# Nanobody substitutions against an XRE family transcriptional regulator

The surface this nanobody covers is mainly one face of a helix, where small and aliphatic side chains lie among arginines and a lysine, together with the following loop and a nearby phenylalanine. It belongs to an XRE family transcriptional regulator from Eubacteriales, and the sequence may represent a single domain.

Target: MAKPLAPDGTKNLAGSRIRALRKARGLSQEELMRDLQLRGFDSERGVIKRMENGTRFVCDTELKIIAEYFGVSYDFLIEGEEEE

Starting nanobody (VHH): QVQLVESGGGLVQPGGSLRLSCVASGFTVRSNFMNWFRQAPGKEREFVAGVFAGIDSTYYADSVKGRFTVSRDDAKNTVYLQMNSLKPEDTGVYYCKRVTFNGADELWGQGTQVTVSS

Backbone model:
């Protein structure tokens, strides 16, 4: 079975939030990848770029590591906050 | 129009304190990632501290933990950085930065100079 896409046609819901958190902390994509790998993130090079731009799926085990790393809720990563 | 204006910088002796302010216009600090960065001459800007609206958390670079405190006053639409026990290594231009929750927009202030010297 094919994996479903997000409503905007991308492969994940969390990418823009990951990008925002990374930029807020002043981290490069490589620095974030290294920090996540130390926490058990098992992925190839370039994965942060592809997660952030919506071209790679992000599974629940990965979301857990990311949420714990940044100290944010799963709701923030997946739902985001409404504008206005 | 959106902007950030920092103030409160100055010259201070080692061990001293300063409080920086960042006043936001055109958006609310509560609805954005609000951050402080600093830059010494010839070096890249480095993260100092941040406060995250909607998650009520603060985050600090290791080099400033225990000495600096970031806070915000939603009624004044202002973010503060209280800097205690200042060291010469803290010298630099301090910038306030807004990052939107989708990461699409980054906004920097003009910066305020902090000099820690005898």
């Amino acid at each position: 079975m094919a994996k479903p896409l997000a409503p905007d046609g991308t492969k994940n819901l969390a990418g823009s939030r990951i990008r925002a958190l990374r930029k807020a902390r002043g981290l490069s994509q490589e620095e974030l990848m290294r920090d996540l790998q130390l926490r058990g993130f098992d992925s190839e090079r370039g994965v942060i770029k592809r997660m952030e731009n919506g071209t790679r799926f992000v599974c629940d085990t990965e979301l857990k590591i990311i949420a714990e790393y940044f100290g944010v809720s799963y709701d923030f990563l997946i739902e985001g906050e409404e504008e206005e | 129009q959106v902007q950030l204006v920092e103030s409160g910088g100055g010259l201070v002796q080692p061990g001293g304190s300063l409080r920086l302010s960042c006043v936001a216009s055109g958006f609310t600090v509560r609805s954005n990632f609000m951050n402080w960065f600093r830059q010494a001459p010839g070096k890249e800007r480095e993260f100092v501290a941040g406060v995250f609206a909607g998650i009520d958390s603060t985050y600090y670079a290791d080099s400033v933990k225990g000495r600096f405190t970031v806070s915000r006053d939603d009624a004044k639409n202002t973010v503060y950085l209280q800097m205690n026990s200042l060291k010469p290594e803290d010298t630099g231009v301090y910038y306030c930065k807004r990052v939107t929750f989708n990461g699409a927009d980054e906004l920097w202030g003009q910066g305020t100079q902090v000099t820690v010297s005898s």

All structures here are predictions, and every verdict on binding is calculated from them, with nothing measured. Numbering runs sequentially along each chain and follows no antibody scheme.

At the start, the binder's CDR1 rests on the helix: F33 packs against target A20, L21, A24 and F76, and N35 against A24. Binder F47 and Y59 meet target R25, binder F37 meets G26, and CDR3 runs along target R17 to A24. Each mutant is made from the best design so far, the incumbent, and compared with it.

## K97->Q/V99->L

Both substitutions fall in the binder's CDR3. K97 hydrogen-bonds to the backbone of target K23, while V99 packs against target A20, K23 and A24. Predicted affinity decreases sharply, and the starting design remains the incumbent. The mutant has no reliable docked arrangement to inspect. Losing the lysine's amine or crowding the helix with leucine could each be responsible, and this pair cannot separate them.

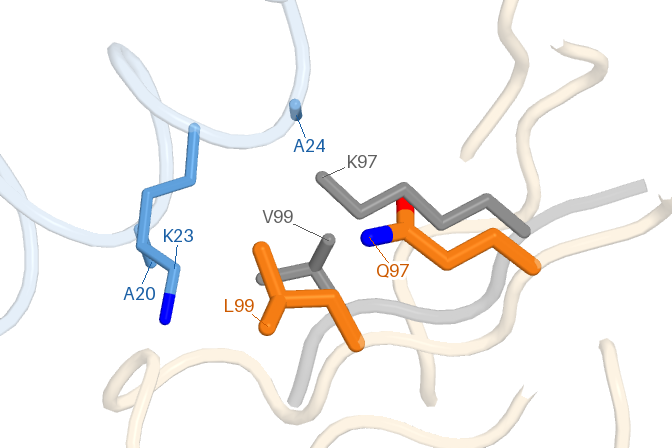
K97->Q/V99->L beside target A20, K23 and A24, with old side chains gray, new ones orange and target residues blue. The close-ups each come from a single predicted structure, whose polar contacts are dashed; the discussion ignores those that don't recur across predictions.

## V99->E

Binder V99, which lies against target A20, K23 and A24, now changes alone, to glutamate. The calculation strongly disfavors the mutant and cannot place it confidently on the target. Two alanines and the hydrocarbon stem of a lysine make a shallow, nonpolar seat. It probably suits a compact side chain like valine, and glutamate is both longer and charged.

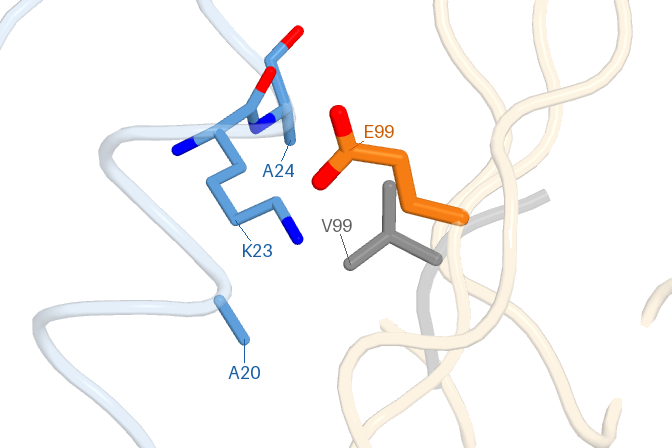
V99->E with target A20, K23 and A24.

## G103->D

In CDR3, the backbone of binder G103 hydrogen-bonds to target R19 and K23. Aspartate here is computed to be highly unfavorable, and no dependable pose emerges. An acid might seem a natural partner for these basic residues, but glycine allows a close approach and backbone angles that other residues adopt poorly. The loop may depend on that freedom.

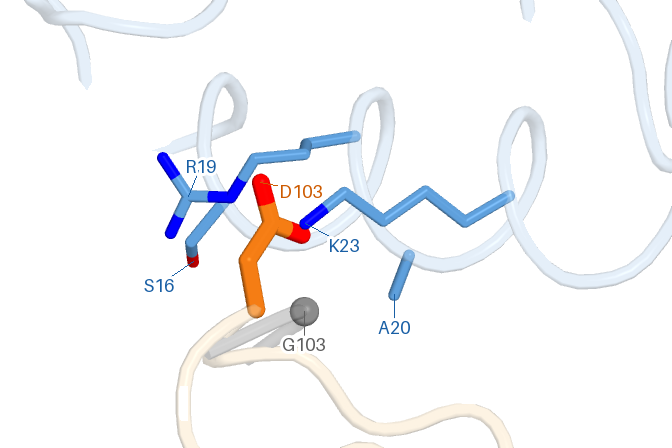
G103->D, laid onto the earlier design's pose, with target S16, R19, A20 and K23.

## S57->T

Binder S57 sits in CDR2 and has no consistent contact with the target. With threonine, predicted affinity increases, and this mutant becomes the incumbent.

T57 makes no consistent contact either, but other binder residues shift. F52 gains packing on target L21, I55 on F76 and F101 on G80, while the backbone of F101 loses its hydrogen bond to R17. The effect therefore looks indirect: the branched threonine may steady CDR2 in a shape that presents its neighbors better.

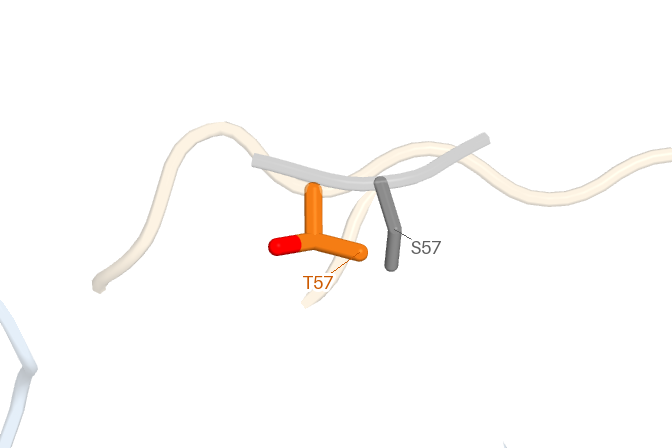
S57->T, with no target residue close enough to be drawn.

## N102->E

Binder N102, in CDR3, hydrogen-bonds to target R19 through its backbone. Glutamate is disfavored by the calculation, so asparagine stays. The backbone bond survives, but binder E106 loses its salt bridge with target K23. The cost may come from a small rearrangement of the loop once asparagine is gone, and the nearby arginine evidently does not make an added acid worthwhile.

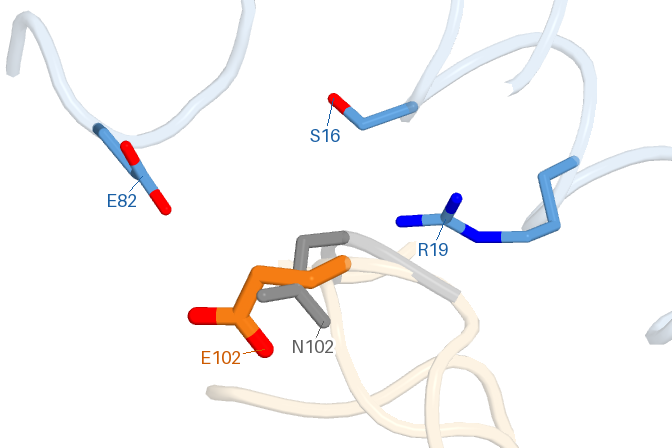
N102->E with target S16, R19 and E82.

## I55->L

In the incumbent, I55 of CDR2 packs against target F76 and E82. Swapping it for its isomer leaves predicted affinity essentially unchanged, and the incumbent stands. L55 still touches F76 but no longer packs on E82, which suggests that neither the latter contact nor the exact branching of this side chain matters much.

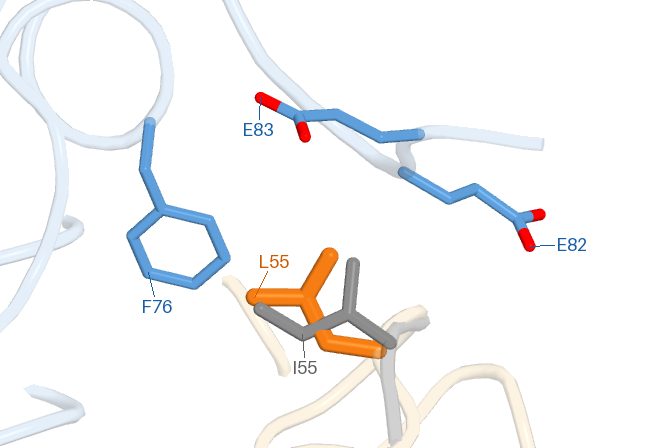
I55->L with target F76, E82 and E83.

## K97->T

This substitution shortens binder K97, the hydrogen-bond donor to the backbone of target K23. Predicted affinity decreases steeply, leaving no trustworthy model of the complex. K23 lies near the end of its helix, where backbone carbonyls tend to be exposed and welcome a positive donor. Threonine is neutral and probably far too short to reach. The result also shows that changing position 97 is enough to undo the predicted complex with V99 intact.

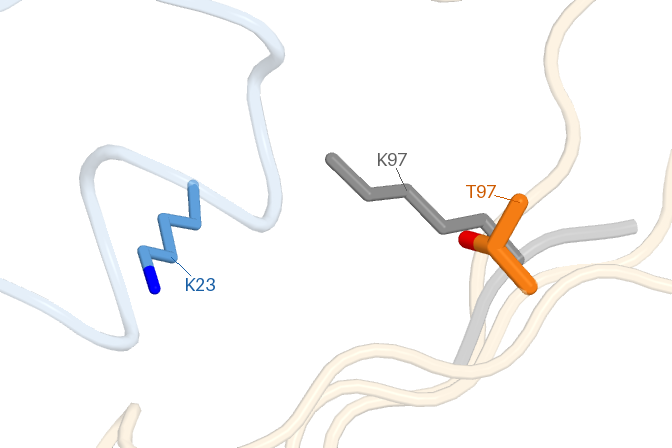
K97->T with target K23.

## E106->Q

Binder E106, in CDR3, packs against target K23 and forms a salt bridge with it. Glutamine keeps roughly the same shape without the charge. The change is computed to be unfavorable and is not carried forward. Q106 only grazes K23, so the attraction between opposite charges is likely what holds the two side chains together.

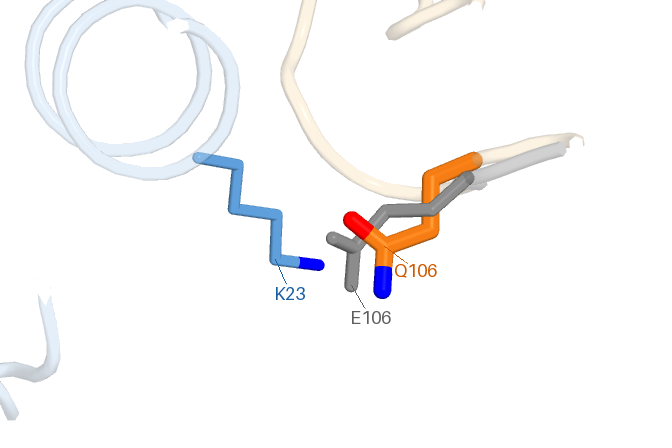
E106->Q with target K23.

## V99->W

Tryptophan replaces the binder valine seated on target A20, K23 and A24. The mutant is heavily disfavored by the calculation, and its placement on the target is uncertain. Hydrophobicity alone seems insufficient, since the flat helix face offers no obvious pocket for an indole ring. Leucine, glutamate and tryptophan are all larger than valine, so a size limit would fit each result, although leucine was never tested alone.

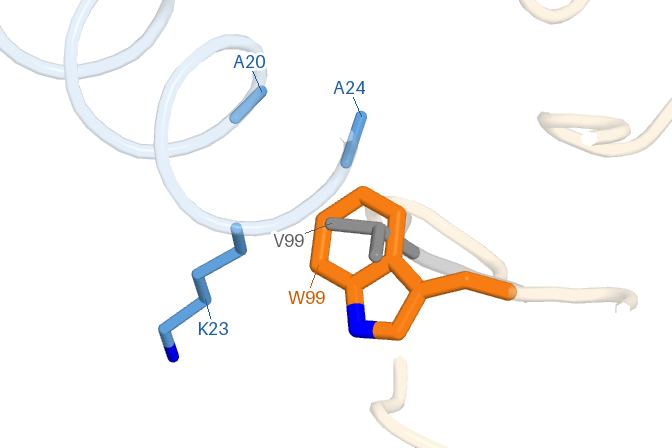
V99->W with target A20, K23 and A24.

## N102->G

This mutant removes the side chain of binder N102, whose backbone bonds to target R19. Predicted affinity decreases, and the incumbent is retained. The backbone bond again persists. Binder I55 picks up packing on target E83, but V99 loses its contact with A24. Both replacements at 102 keep the local bond while disturbing another CDR3 contact, which suggests that asparagine helps shape the loop.

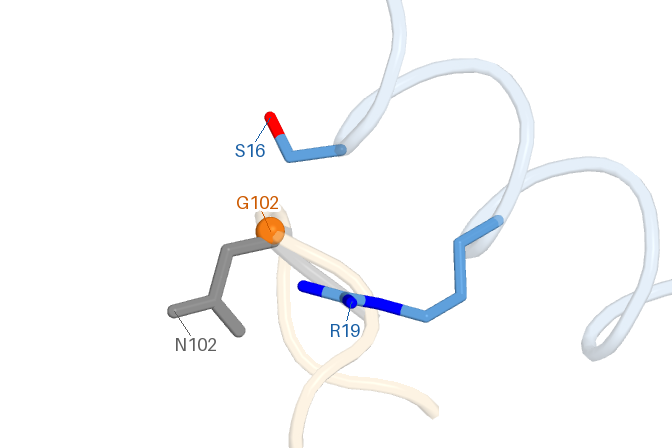
N102->G with target S16 and R19.

## K97->R

Arginine preserves the positive charge of binder K97, which bonds to the backbone of target K23. The calculation finds it very unfavorable and yields no convincing pose. Charge by itself is apparently not enough. The broad, flat guanidinium group may not fit where lysine's small amine does, or may present its hydrogens in the wrong directions.

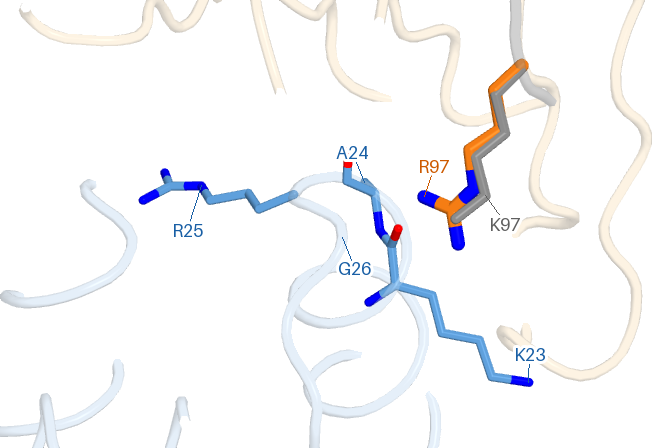
K97->R, laid onto the earlier design's pose, with target K23, A24, R25 and G26.

## K97->E

Here the charge of binder K97 is reversed at its contact with the target K23 backbone. A large decrease in predicted affinity follows, again without a credible docked structure. A carboxylate cannot donate a hydrogen bond to a carbonyl. Taken together, the variants at 97 point to a need for lysine's particular combination of reach, slender shape and positive tip.

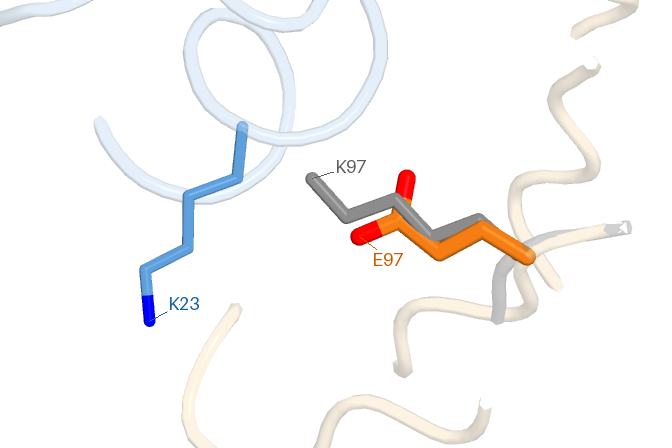
K97->E with target K23.

## G54->S/F101->R

Binder G54, in CDR2, lightly touches target E82, and F101, in CDR3, packs against target R17, F76 and G80. The pair is disfavored by the calculation, and neither substitution is kept.

R101 forms a salt bridge with E82 in place of the aromatic packing, and S54 brushes target E81. Binder F52 also loses its contacts with target L21 and V72. An exposed salt bridge may be poor compensation for lost packing, but the decline cannot be assigned to either substitution alone.

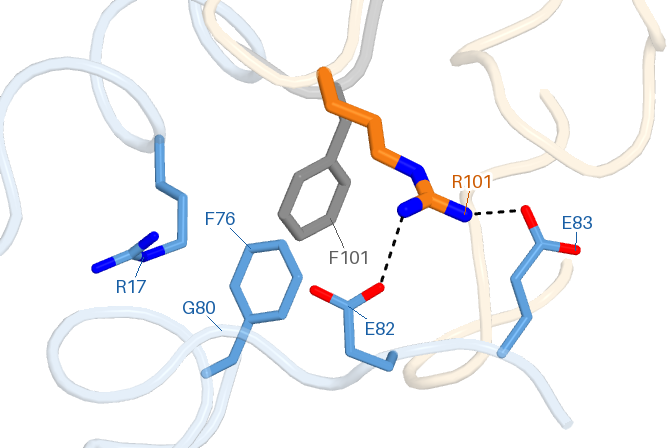
F101->R with target R17, F76, G80, E82 and E83.

## G54->V

Binder G54, with its faint contact to target E82, is now replaced on its own. Valine is computed to be unfavorable, so the incumbent holds. V54 just reaches target E81, binder I55 gains packing on V72, and F101 loses its contact with G80. A nonpolar, branched side chain may be a poor match for this acidic tail, though the contacts give no firm explanation.

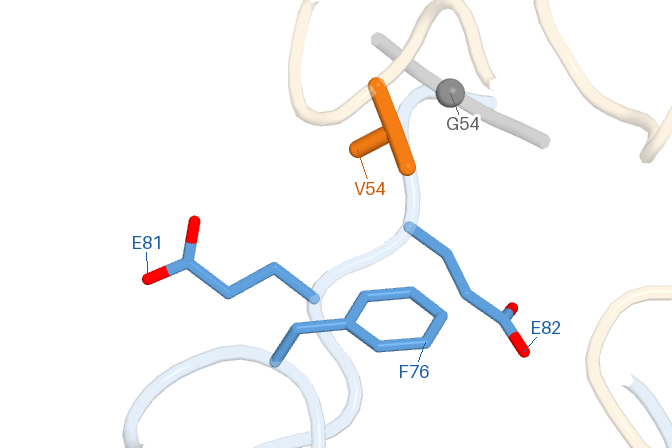
G54->V with target F76, E81 and E82.

## F52->V/I55->G

Two hydrophobic side chains in the binder's CDR2 shrink together. F52 packs against target L21 and V72, and I55 against F76 and E82. The calculation favors the pair, making this mutant the new incumbent.

V52 now packs on F76, G55 only skims E82, and binder Y59 gains a contact with target A24. Less bulk may let CDR2 settle closer, with valine taking over the contact on F76. Neither substitution was tested separately, so the credit belongs to both together.

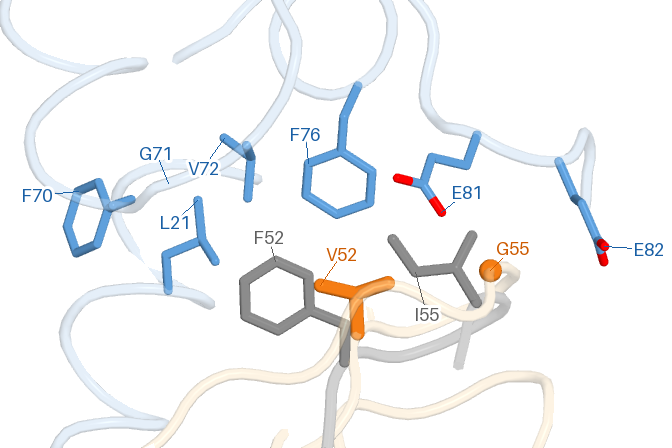
F52->V/I55->G with target L21, V72, F76, E81 and E82.

## G54->N

In the trimmed CDR2, binder G54 lies at the fringe of target E81 and E82. Predicted affinity increases with asparagine, which is carried into the incumbent. N54 makes only light contact with G80 and E82, too little to explain the gain. Asparagine is polar and tolerates many of glycine's turn conformations, so it may support the loop. Serine and valine were tried with F52 and I55 still present, so the surrounding sequence could also matter.

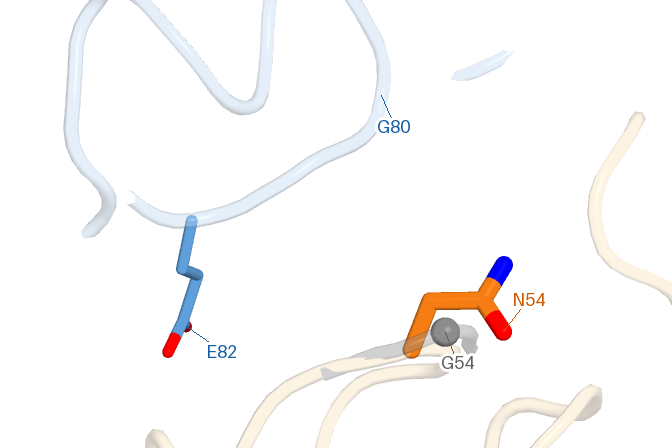
G54->N with target G80 and E82.

## E106->D

Aspartate keeps the charge of binder E106, which packs and pairs with target K23, but is one methylene shorter. It is computed to be strongly unfavorable, no pose can be trusted, and glutamate stays. Alongside the glutamine result, this suggests that the position needs both charge and reach. The two mutants were made from different incumbents, so their penalties are not directly comparable.

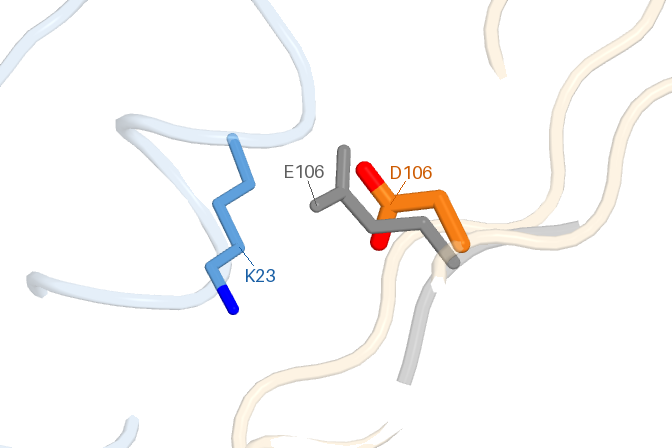
E106->D, laid onto the earlier design's pose, with target K23.

## The resulting design

The best design overall carries F52->V/G54->N/I55->G/S57->T, all in CDR2.

Final nanobody: QVQLVESGGGLVQPGGSLRLSCVASGFTVRSNFMNWFRQAPGKEREFVAGVVANGDTTYYADSVKGRFTVSRDDAKNTVYLQMNSLKPEDTGVYYCKRVTFNGADELWGQGTQVTVSS

Its predicted affinity is far higher than that of the starting design, and its interface is modelled with confidence. Binder D56 and T57 now hydrogen-bond to target E82 through their backbones, and T57 also bonds through its side chain.

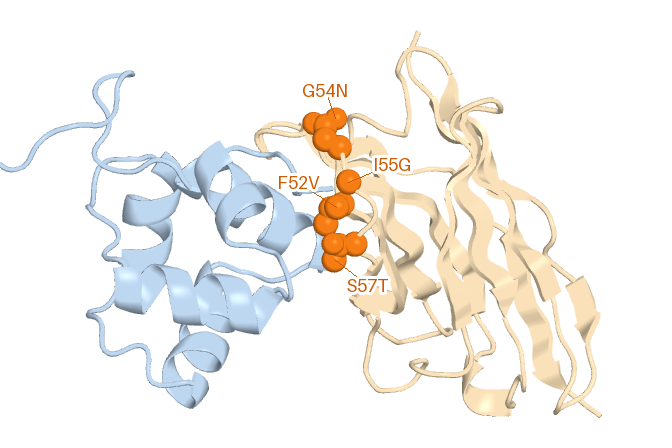
The whole final complex, with the target pale blue, the binder pale orange and the side chains that differ from the start as orange spheres.

## What this target wants from a binder

The predictions favor a CDR3 closely fitted around target K23. That means lysine at binder position 97 for the backbone bond, compact valine at 99 against A20 and A24, and glutamate at 106 for the salt bridge. G103 and N102 supply backbone bonds to K23 and R19, and F101 packs on R17 and G80. Binder F33, N35, F37, F47 and Y59 cover the rest of the helix face and the following loop, though none was varied.

The computed gains lie in CDR2, facing target F76 and the acidic tail. The calculation prefers valine at 52 paired with glycine at 55, asparagine at 54 and threonine at 57. It argues against enlarging 99, placing acids at 99, 102 or 103 merely because the helix is basic, and assuming that a swap is safe at 97 or 106 because it preserves charge.